# Fitting a nanobody to the helices of Alba

How can a binder cover exposed hydrocarbon without stranding the charges beside it? That is the problem posed by this mostly helical site on the DNA/RNA-binding protein Alba, from a Candidatus Bathyarchaeota archaeon.

Target sequence: MSSNLSENDTVLVGKKPLMNYVIACLTLFDSNISPIKVKARGLAISRAVDAVELLRRAFIKDLKIKIISTDTLMFTKRSGIDRSISTIEIVISKPDTR

Starting nanobody: QVQLQESGGGSVQAGGSLRLSCVASGSISSILRTDWYRQAPGKQRELVAGIAKFVSPYYGDFVKGRFTISRDNAKNTVYLQMDSLKPEDTAVYYCAALILFPDDGYDEYWGHGTQVTVSS

Modelled complex:
Amino acid sequence: MSSNLSENDTVLVGKKPLMNYVIACLTLFDSNISPIKVKARGLAISRAVDAVELLRRAFIKDLKIKIISTDTLMFTKRSGIDRSISTIEIVISKPDTR
Amino acid sequence: QVQLQESGGGSVQAGGSLRLSCVASGSISSILRTDWYRQAPGKQRELVAGIAKFVSPYYGDFVKGRFTISRDNAKNTVYLQMDSLKPEDTAVYYCAALILFPDDGYDEYWGHGTQVTVSS
């Protein structure tokens, strides 16, 4: 998928301000990395969607949203209790340059 | 909390020039993008040009090369310089600003429009 930096095409959305993630996407696109993946889990999912939509509305009007995928990540806490968390992956690309 | 006011419209002969201004007031530090749109009678509103942080200005395909968008931060003003005007450029021109709020919400604010009329 990625040429030589498999995680270099991914923005992991967490608890930082929304614009941090928007700028991260712009930085990857400015480095000619496209498509890119915007990933989040749990409560950060809403922020990931906000980041993609703000990127489109403010900075890249004809941004392509290629794929939106959801999944479940399962893990065991130190207490031994199993837990699940929802995940999202949004694949976006710049429009083709002319 | 952001108010936008367009000016600079008017009538001009084909081949002429006009400079539109969009003056922003209110909570202007949060403006991420300012766009010019136009709408002719009976037609859909269309994006003419946009200026934003971090990226080069955008122009609609139909106005490429004839119009230039710019920003004067000291005056909180975005300009649209329109050269080589054609009768099909006749429309009401609107500016719109995309605002990011401290809670990471965002919304779009619009001016009331200025008429541009290009005679053949």
């Amino acid at each position: 998928m990625s040429s030589n930096l498999s995680e270099n095409d991914t923005v992991l959305v967490g608890k930082k301000p929304l614009m941090n993630y928007v700028i991260a996407c712009l930085t990857l696109f400015d480095s000619n990395i496209s498509p890119i993946k915007v990933k989040a889990r749990g409560l950060a999912i809403s922020r990931a969607v906000d980041a993609v939509e703000l990127l489109r509305r403010a900075f890249i009007k004809d941004l392509k949203i290629k794929i939106i995928s959801t999944d479940t990540l399962m893990f065991t806490k130190r207490s031994g209790i199993d837990r699940s968390i929802s995940t999202i992956e949004i694949v976006i690309s710049k429009p083709d340059t002319r | 909390q952001v108010q936008l006011q367009e000016s600079g419209g008017g009538s001009v002969q084909a081949g002429g020039s006009l400079r539109l201004s969009c003056v922003a007031s209110g909570s202007i530090s949060s403006i991420l993008r300012t766009d010019w749109y136009r709408q002719a009678p009976g037609k859909q509103r269309e994006l003419v040009a946009g200026i934003a942080k971090f990226v080069s200005p955008y122009y609609g395909d139909f106005v490429k090369g004839r119009f230039t968008i710019s920003r004067d931060n000291a005056k909180n003003t975005v300009y649209l310089q329109m050269d080589s005007l054609k009768p099909e450029d006749t429309a009401v021109y609107y500016c719109a600003a995309l605002i990011l709020f401290p809670d990471d919400g965002y919304d779009e604010y619009w001016g009331h429009g200025t008429q541009v009329t290009v005679s053949s």

All structures and outcomes here are computed, and none is measured. Numbering runs sequentially along each chain, not by an antibody scheme. Each round mutates the working design, the best binder so far, and is compared with it.

## The helical face

Problem: What does L32T/R33Y/L100K do in the binding loops CDR1 and CDR3?

Solution: It is computed to be strongly unfavorable, and no reliable pose emerges. Both original leucines touch target M19 and L54, so polar replacements probably suit them poorly, though changing R33 may also matter.

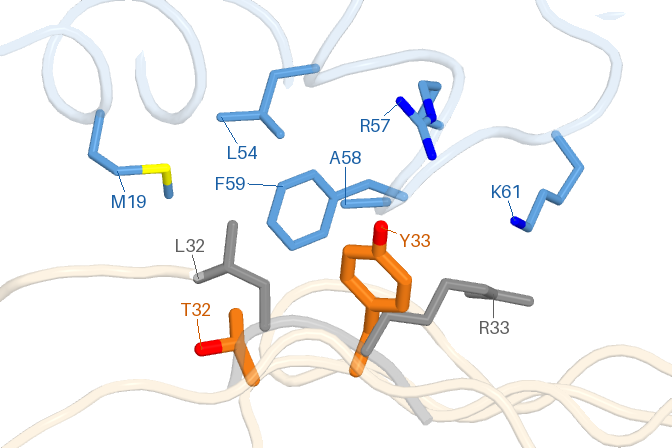
R33Y/L32T overlaid on the earlier pose near target M19, L54, A58 and K61, with old side chains gray, new ones orange and target residues blue. These views use one predicted model apiece and draw its polar contacts as dashes; the description keeps to bonds found in a majority of the models.

Problem: How does A52H/E108D, in CDR2 and CDR3, fare?

Solution: Binding is far less likely, by the model, which cannot place the nanobody confidently. A52 rests on target F59, where histidine may be too bulky. E108 forms a salt bridge with target R57, and its share in the result cannot be separated.

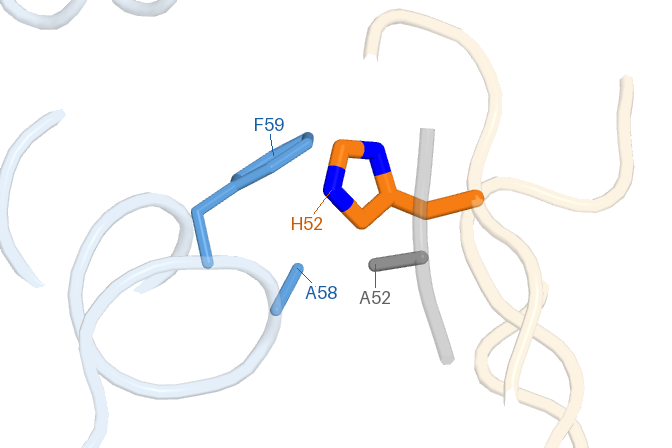
A52H beside target A58 and F59.

Problem: What if the pair is A52H/L100I?

Solution: This is far inferior by the score, with an uncertain pose. Isoleucine preserves the greasy character facing target M19 and L54, so suspicion falls on the recurring histidine.

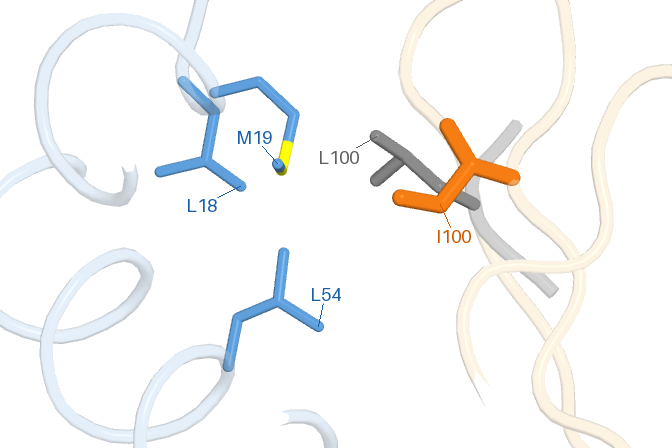
L100I overlaid on the earlier pose near target L18, M19 and L54.

Problem: And A52N/E108D?

Solution: It too is computed to be very unfavorable, and lacks a dependable pose. Asparagine, like histidine, is larger and more polar than alanine, suggesting that the spot against target F59 prefers something small and nonpolar.

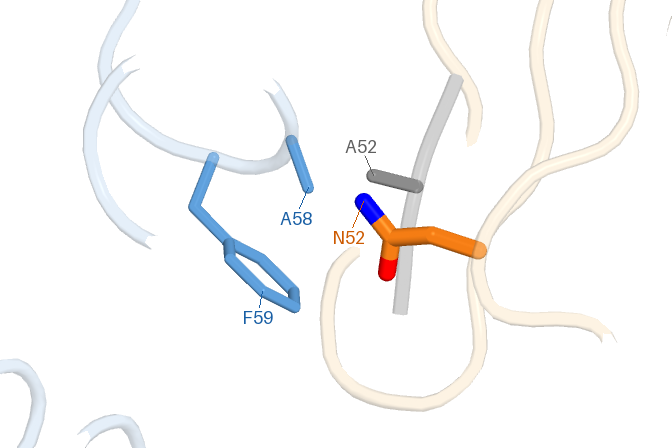
A52N beside target A58 and F59.

## Where CDR1 and CDR3 meet the target

Problem: What comes of adding leucines with R33L/D104L/Y106L?

Solution: The variant is much less likely to bind, by the model, and its placement is unclear. R33 hydrogen-bonds to the target's A58 backbone, while D104 bonds to its L18 backbone and pairs with its R47. Leucine side chains can do none of this, and offer less surface than Y106 to target L54 and R57.

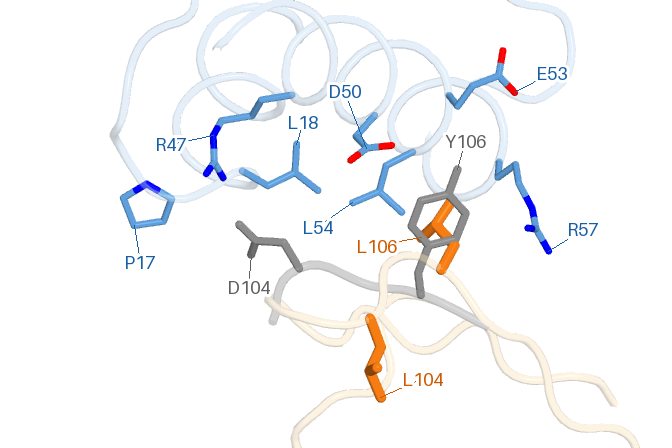
Y106L/D104L overlaid on the earlier pose near target L18, R47, L54 and R57.

Problem: How does L32I/D104G compare?

Solution: By the score it is far inferior, with no trustworthy pose. Glycine removes the acid facing target R47, and isoleucine reshapes a side chain nestled among target M19, L54, A58 and F59. Either could be responsible.

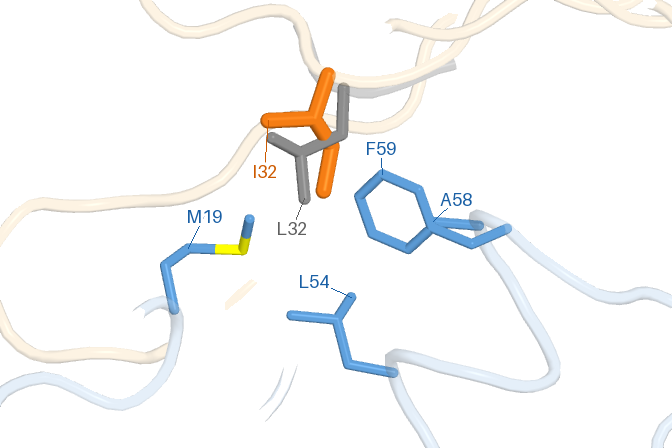
L32I among target M19, L54, A58 and F59.

Problem: What about the wholly hydrophobic L32I/L100F?

Solution: It is computed to be highly unfavorable, and the pose is unresolved. Both leucines meet target M19 and L54, so shape may matter here as well as greasiness.

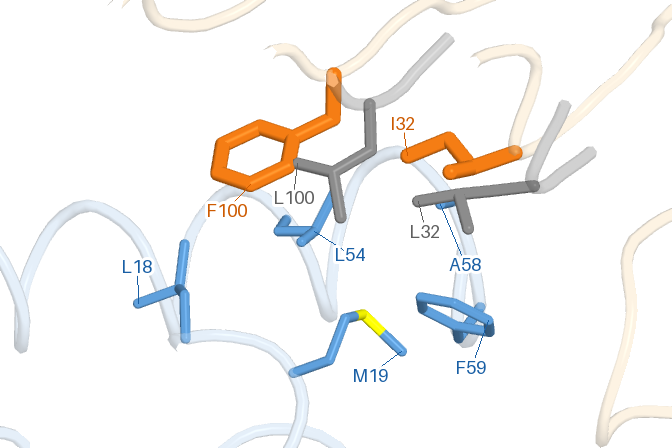
L32I/L100F near target M19, L54 and F59.

Problem: Where does L32E/D104G lead?

Solution: Binding becomes far less likely, by the model, with no clear arrangement. Glutamate would bring charge into the nonpolar surroundings of L32, while glycine again forfeits the bridge to target R47.

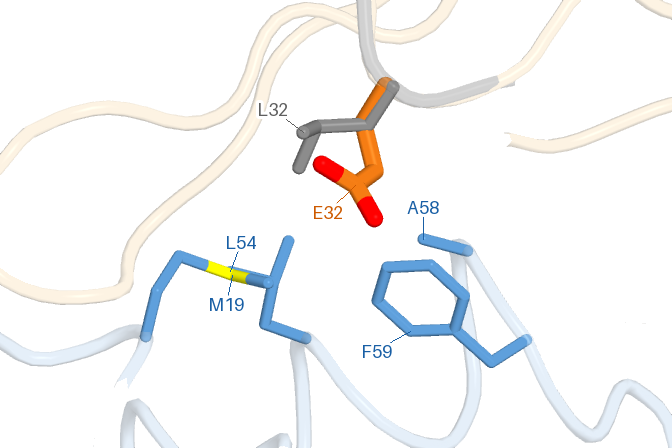
L32E overlaid on the earlier pose near target M19, L54, A58 and F59.

Problem: What follows from K53Y/L100V/D104N?

Solution: The result is much inferior by the score and cannot be placed reliably. K53 only grazes target F59, valine has less reach toward target M19 and L54, and asparagine offers target R47 no charge. Their effects cannot be untangled.

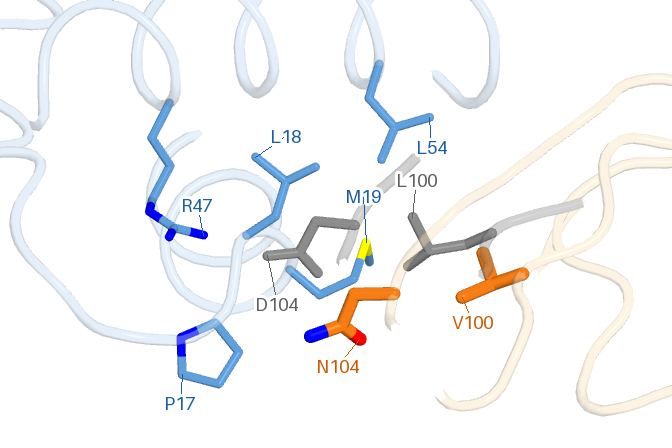
D104N/L100V overlaid on the earlier pose near target L18, M19, R47 and L54.

## The flanks of the site

Problem: How does F54I/E108Q turn out?

Solution: It is computed to be strongly unfavorable, leaving the pose in doubt. The binder's F54 ring spans target I23, L26 and F59, which isoleucine may not manage. Glutamine also neutralizes the partner of target R57.

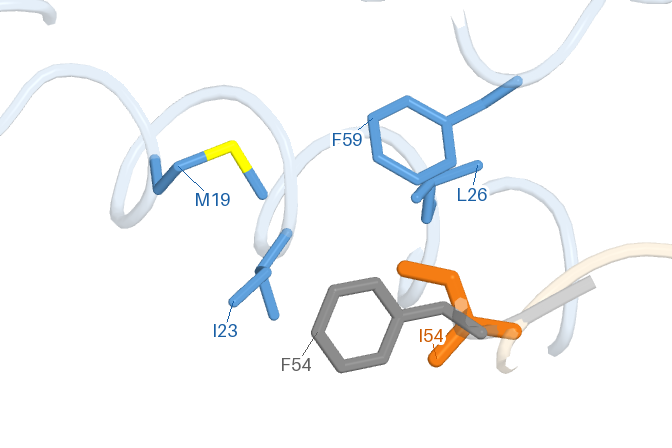
F54I near target I23, L26 and F59.

Problem: What do the conservative mutations L32M/D35N/D104E bring?

Solution: By the model, binding is much less likely, and no pose is convincing. D35 loses the charge that pairs with target K61, while longer side chains at 32 and 104 may disturb their fit. The starting nanobody remains the working design.

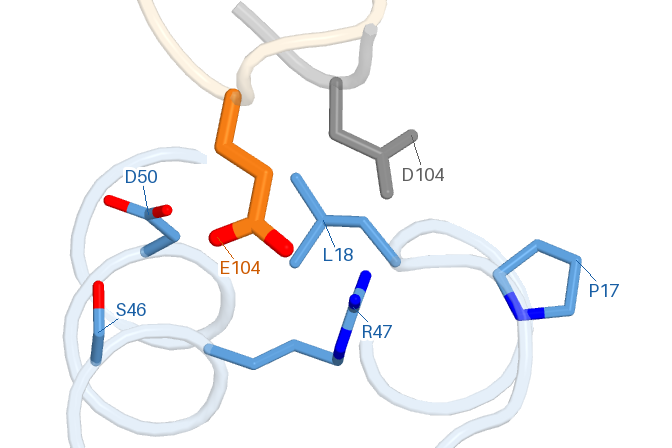
D104E overlaid on the earlier pose near target L18, R47 and D50.

Problem: What happens with I28F/G105R/E108D?

Solution: It is far superior by the score and becomes the working design. Positions 28 and 105 make no lasting target contact before or after, and D108 retains the bridge to target R57. Binder Y106 gains packing against target L18 and D50 and a hydrogen bond to D50, while L100 eases off target M19.

CDR3 may have settled differently, but no single mutation can take the credit. Since E108D is tolerated here, position 52 looks the likelier cause of the earlier losses involving both.

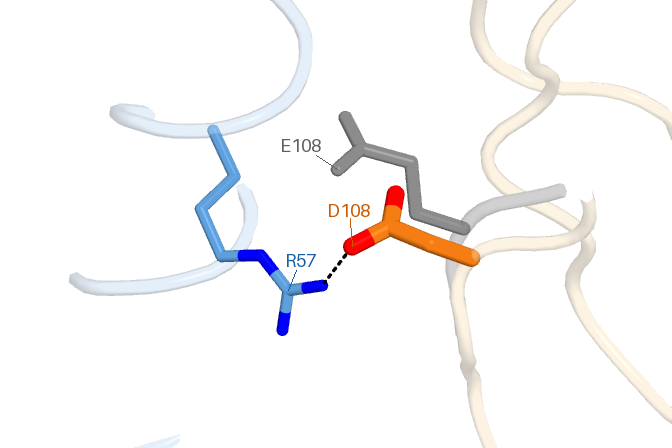
E108D beside target R57.

Problem: What does F54L/V55G do in CDR2?

Solution: It is computed to be unfavorable and is dropped. Leucine keeps target F59 but misses I23 and L26, glycine gives up valine's light touch on F59, and binder L32 also loses F59. The ring's reach appears useful.

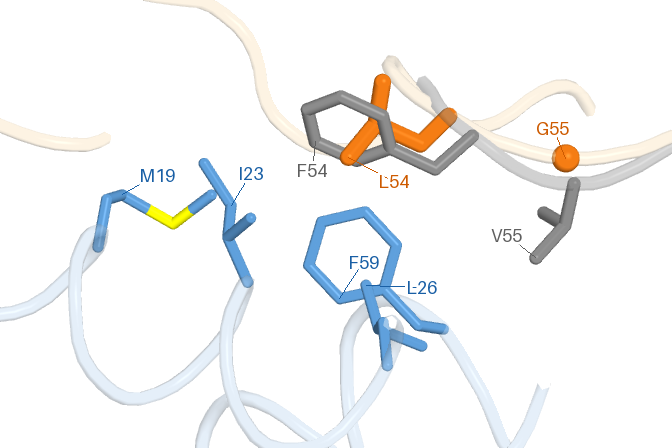
F54L/V55G near target I23, L26 and F59.

## Around target L54, R57 and K61

Problem: How does A52L/L98F fare?

Solution: It is far inferior by the score, without a credible pose. Both mutations add bulk at existing contacts, A52 against target F59 and L98 against target L54, R57 and A58. Crowding would fit every replacement tried at 52.

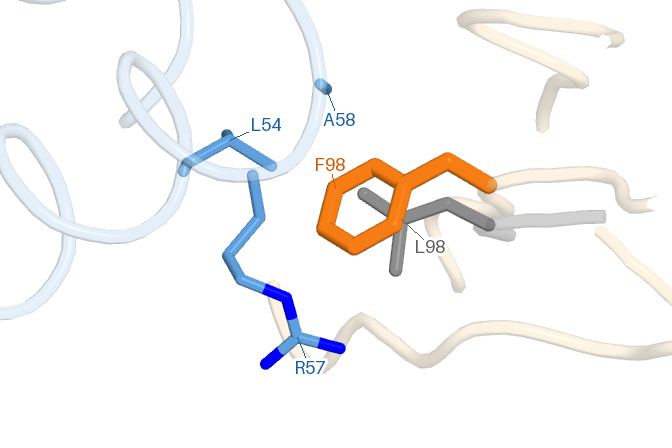
L98F beside target L54, R57 and A58.

Problem: What about L100I/Y106F in CDR3?

Solution: The variant is more likely to bind, by the model, and both mutations are carried forward. F106 keeps tyrosine's packing against target L18, D50, L54 and R57, so the lost hydrogen bond to D50 seems dispensable. I100 brushes target M19 and L54, where leucine brushed only M19. These small differences do not clearly explain the gain.

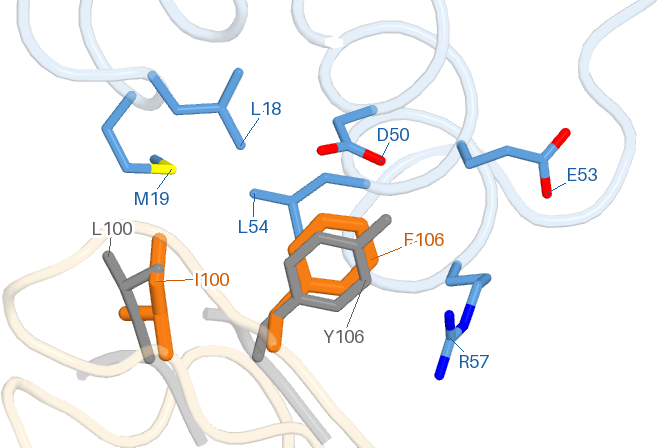
Y106F/L100I near target L18, M19, D50, L54 and R57.

Problem: What is the effect of D35A/L98F?

Solution: It is computed to be very unfavorable. F98 keeps leucine's partners, but A35 loses the bridge to target K61. Binder R33 also leaves K61 and moves its backbone hydrogen bond from target A58 to R57. New packing of binder L47 on target K61 and I100 on target M19 apparently cannot compensate.

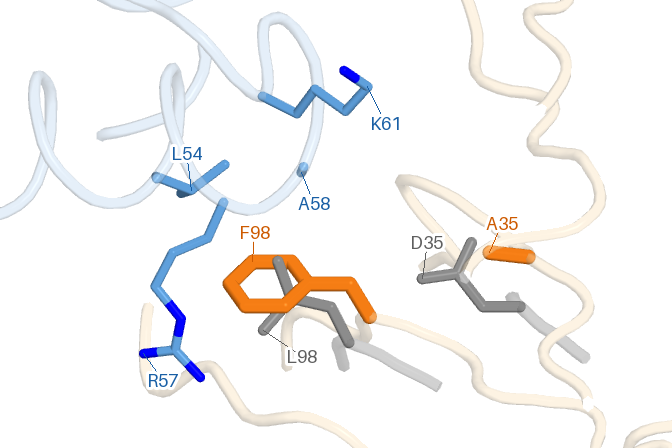
L98F/D35A near target L54, R57, A58 and K61.

Problem: And R33N/D35T/F106S?

Solution: By the score it is far inferior. N33 still bonds to the target's A58 backbone, but neither it nor T35 holds target K61. S106 trades broad ring packing for a hydrogen bond to target R57. These losses probably outweigh the new contact between D104 and target P17.

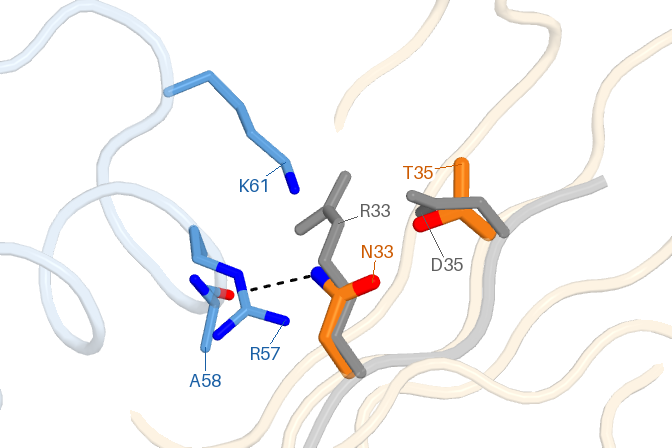
R33N/D35T near target R57, A58 and K61.

## The whole interface

The best design carries I28F/L100I/G105R/Y106F/E108D. It is far superior to the start by the score, and its interface is predicted with moderate confidence.

Final sequence: QVQLQESGGGSVQAGGSLRLSCVASGSFSSILRTDWYRQAPGKQRELVAGIAKFVSPYYGDFVKGRFTISRDNAKNTVYLQMDSLKPEDTAVYYCAALIIFPDDRFDDYWGHGTQVTVSS

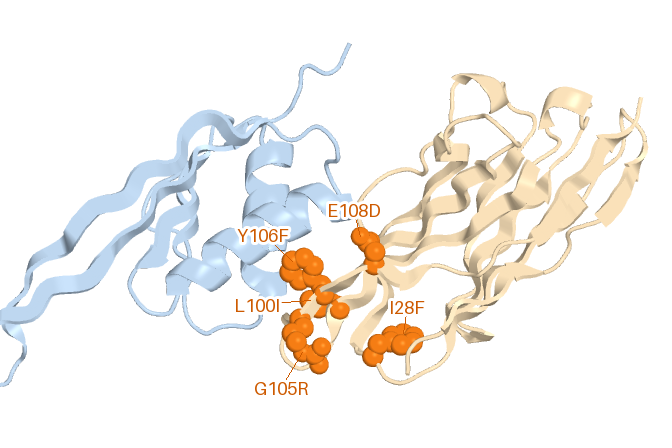
The final complex, with the target pale blue, the binder pale orange and side chains that differ from the start as orange spheres.

What, then, does this target want? Every round combines mutations, so the preferences are inferred. The predictions favor a closely fitted hydrophobic center: a ring at binder position 54 over target I23, L26 and F59, another at 106 across target L18, D50, L54 and R57, leucines at 32 and 98 around target L54, and a small alanine at 52 against target F59.

At the rim they favor acids, with binder D35 facing target K61, D104 facing target R47, and D107 and D108 facing target R57, while binder R33 hydrogen-bonds to the target's A58 backbone. They argue against enlarging position 52 or 98, putting polar groups at 32, shrinking either ring, or neutralizing the acids at 35, 104 and 108.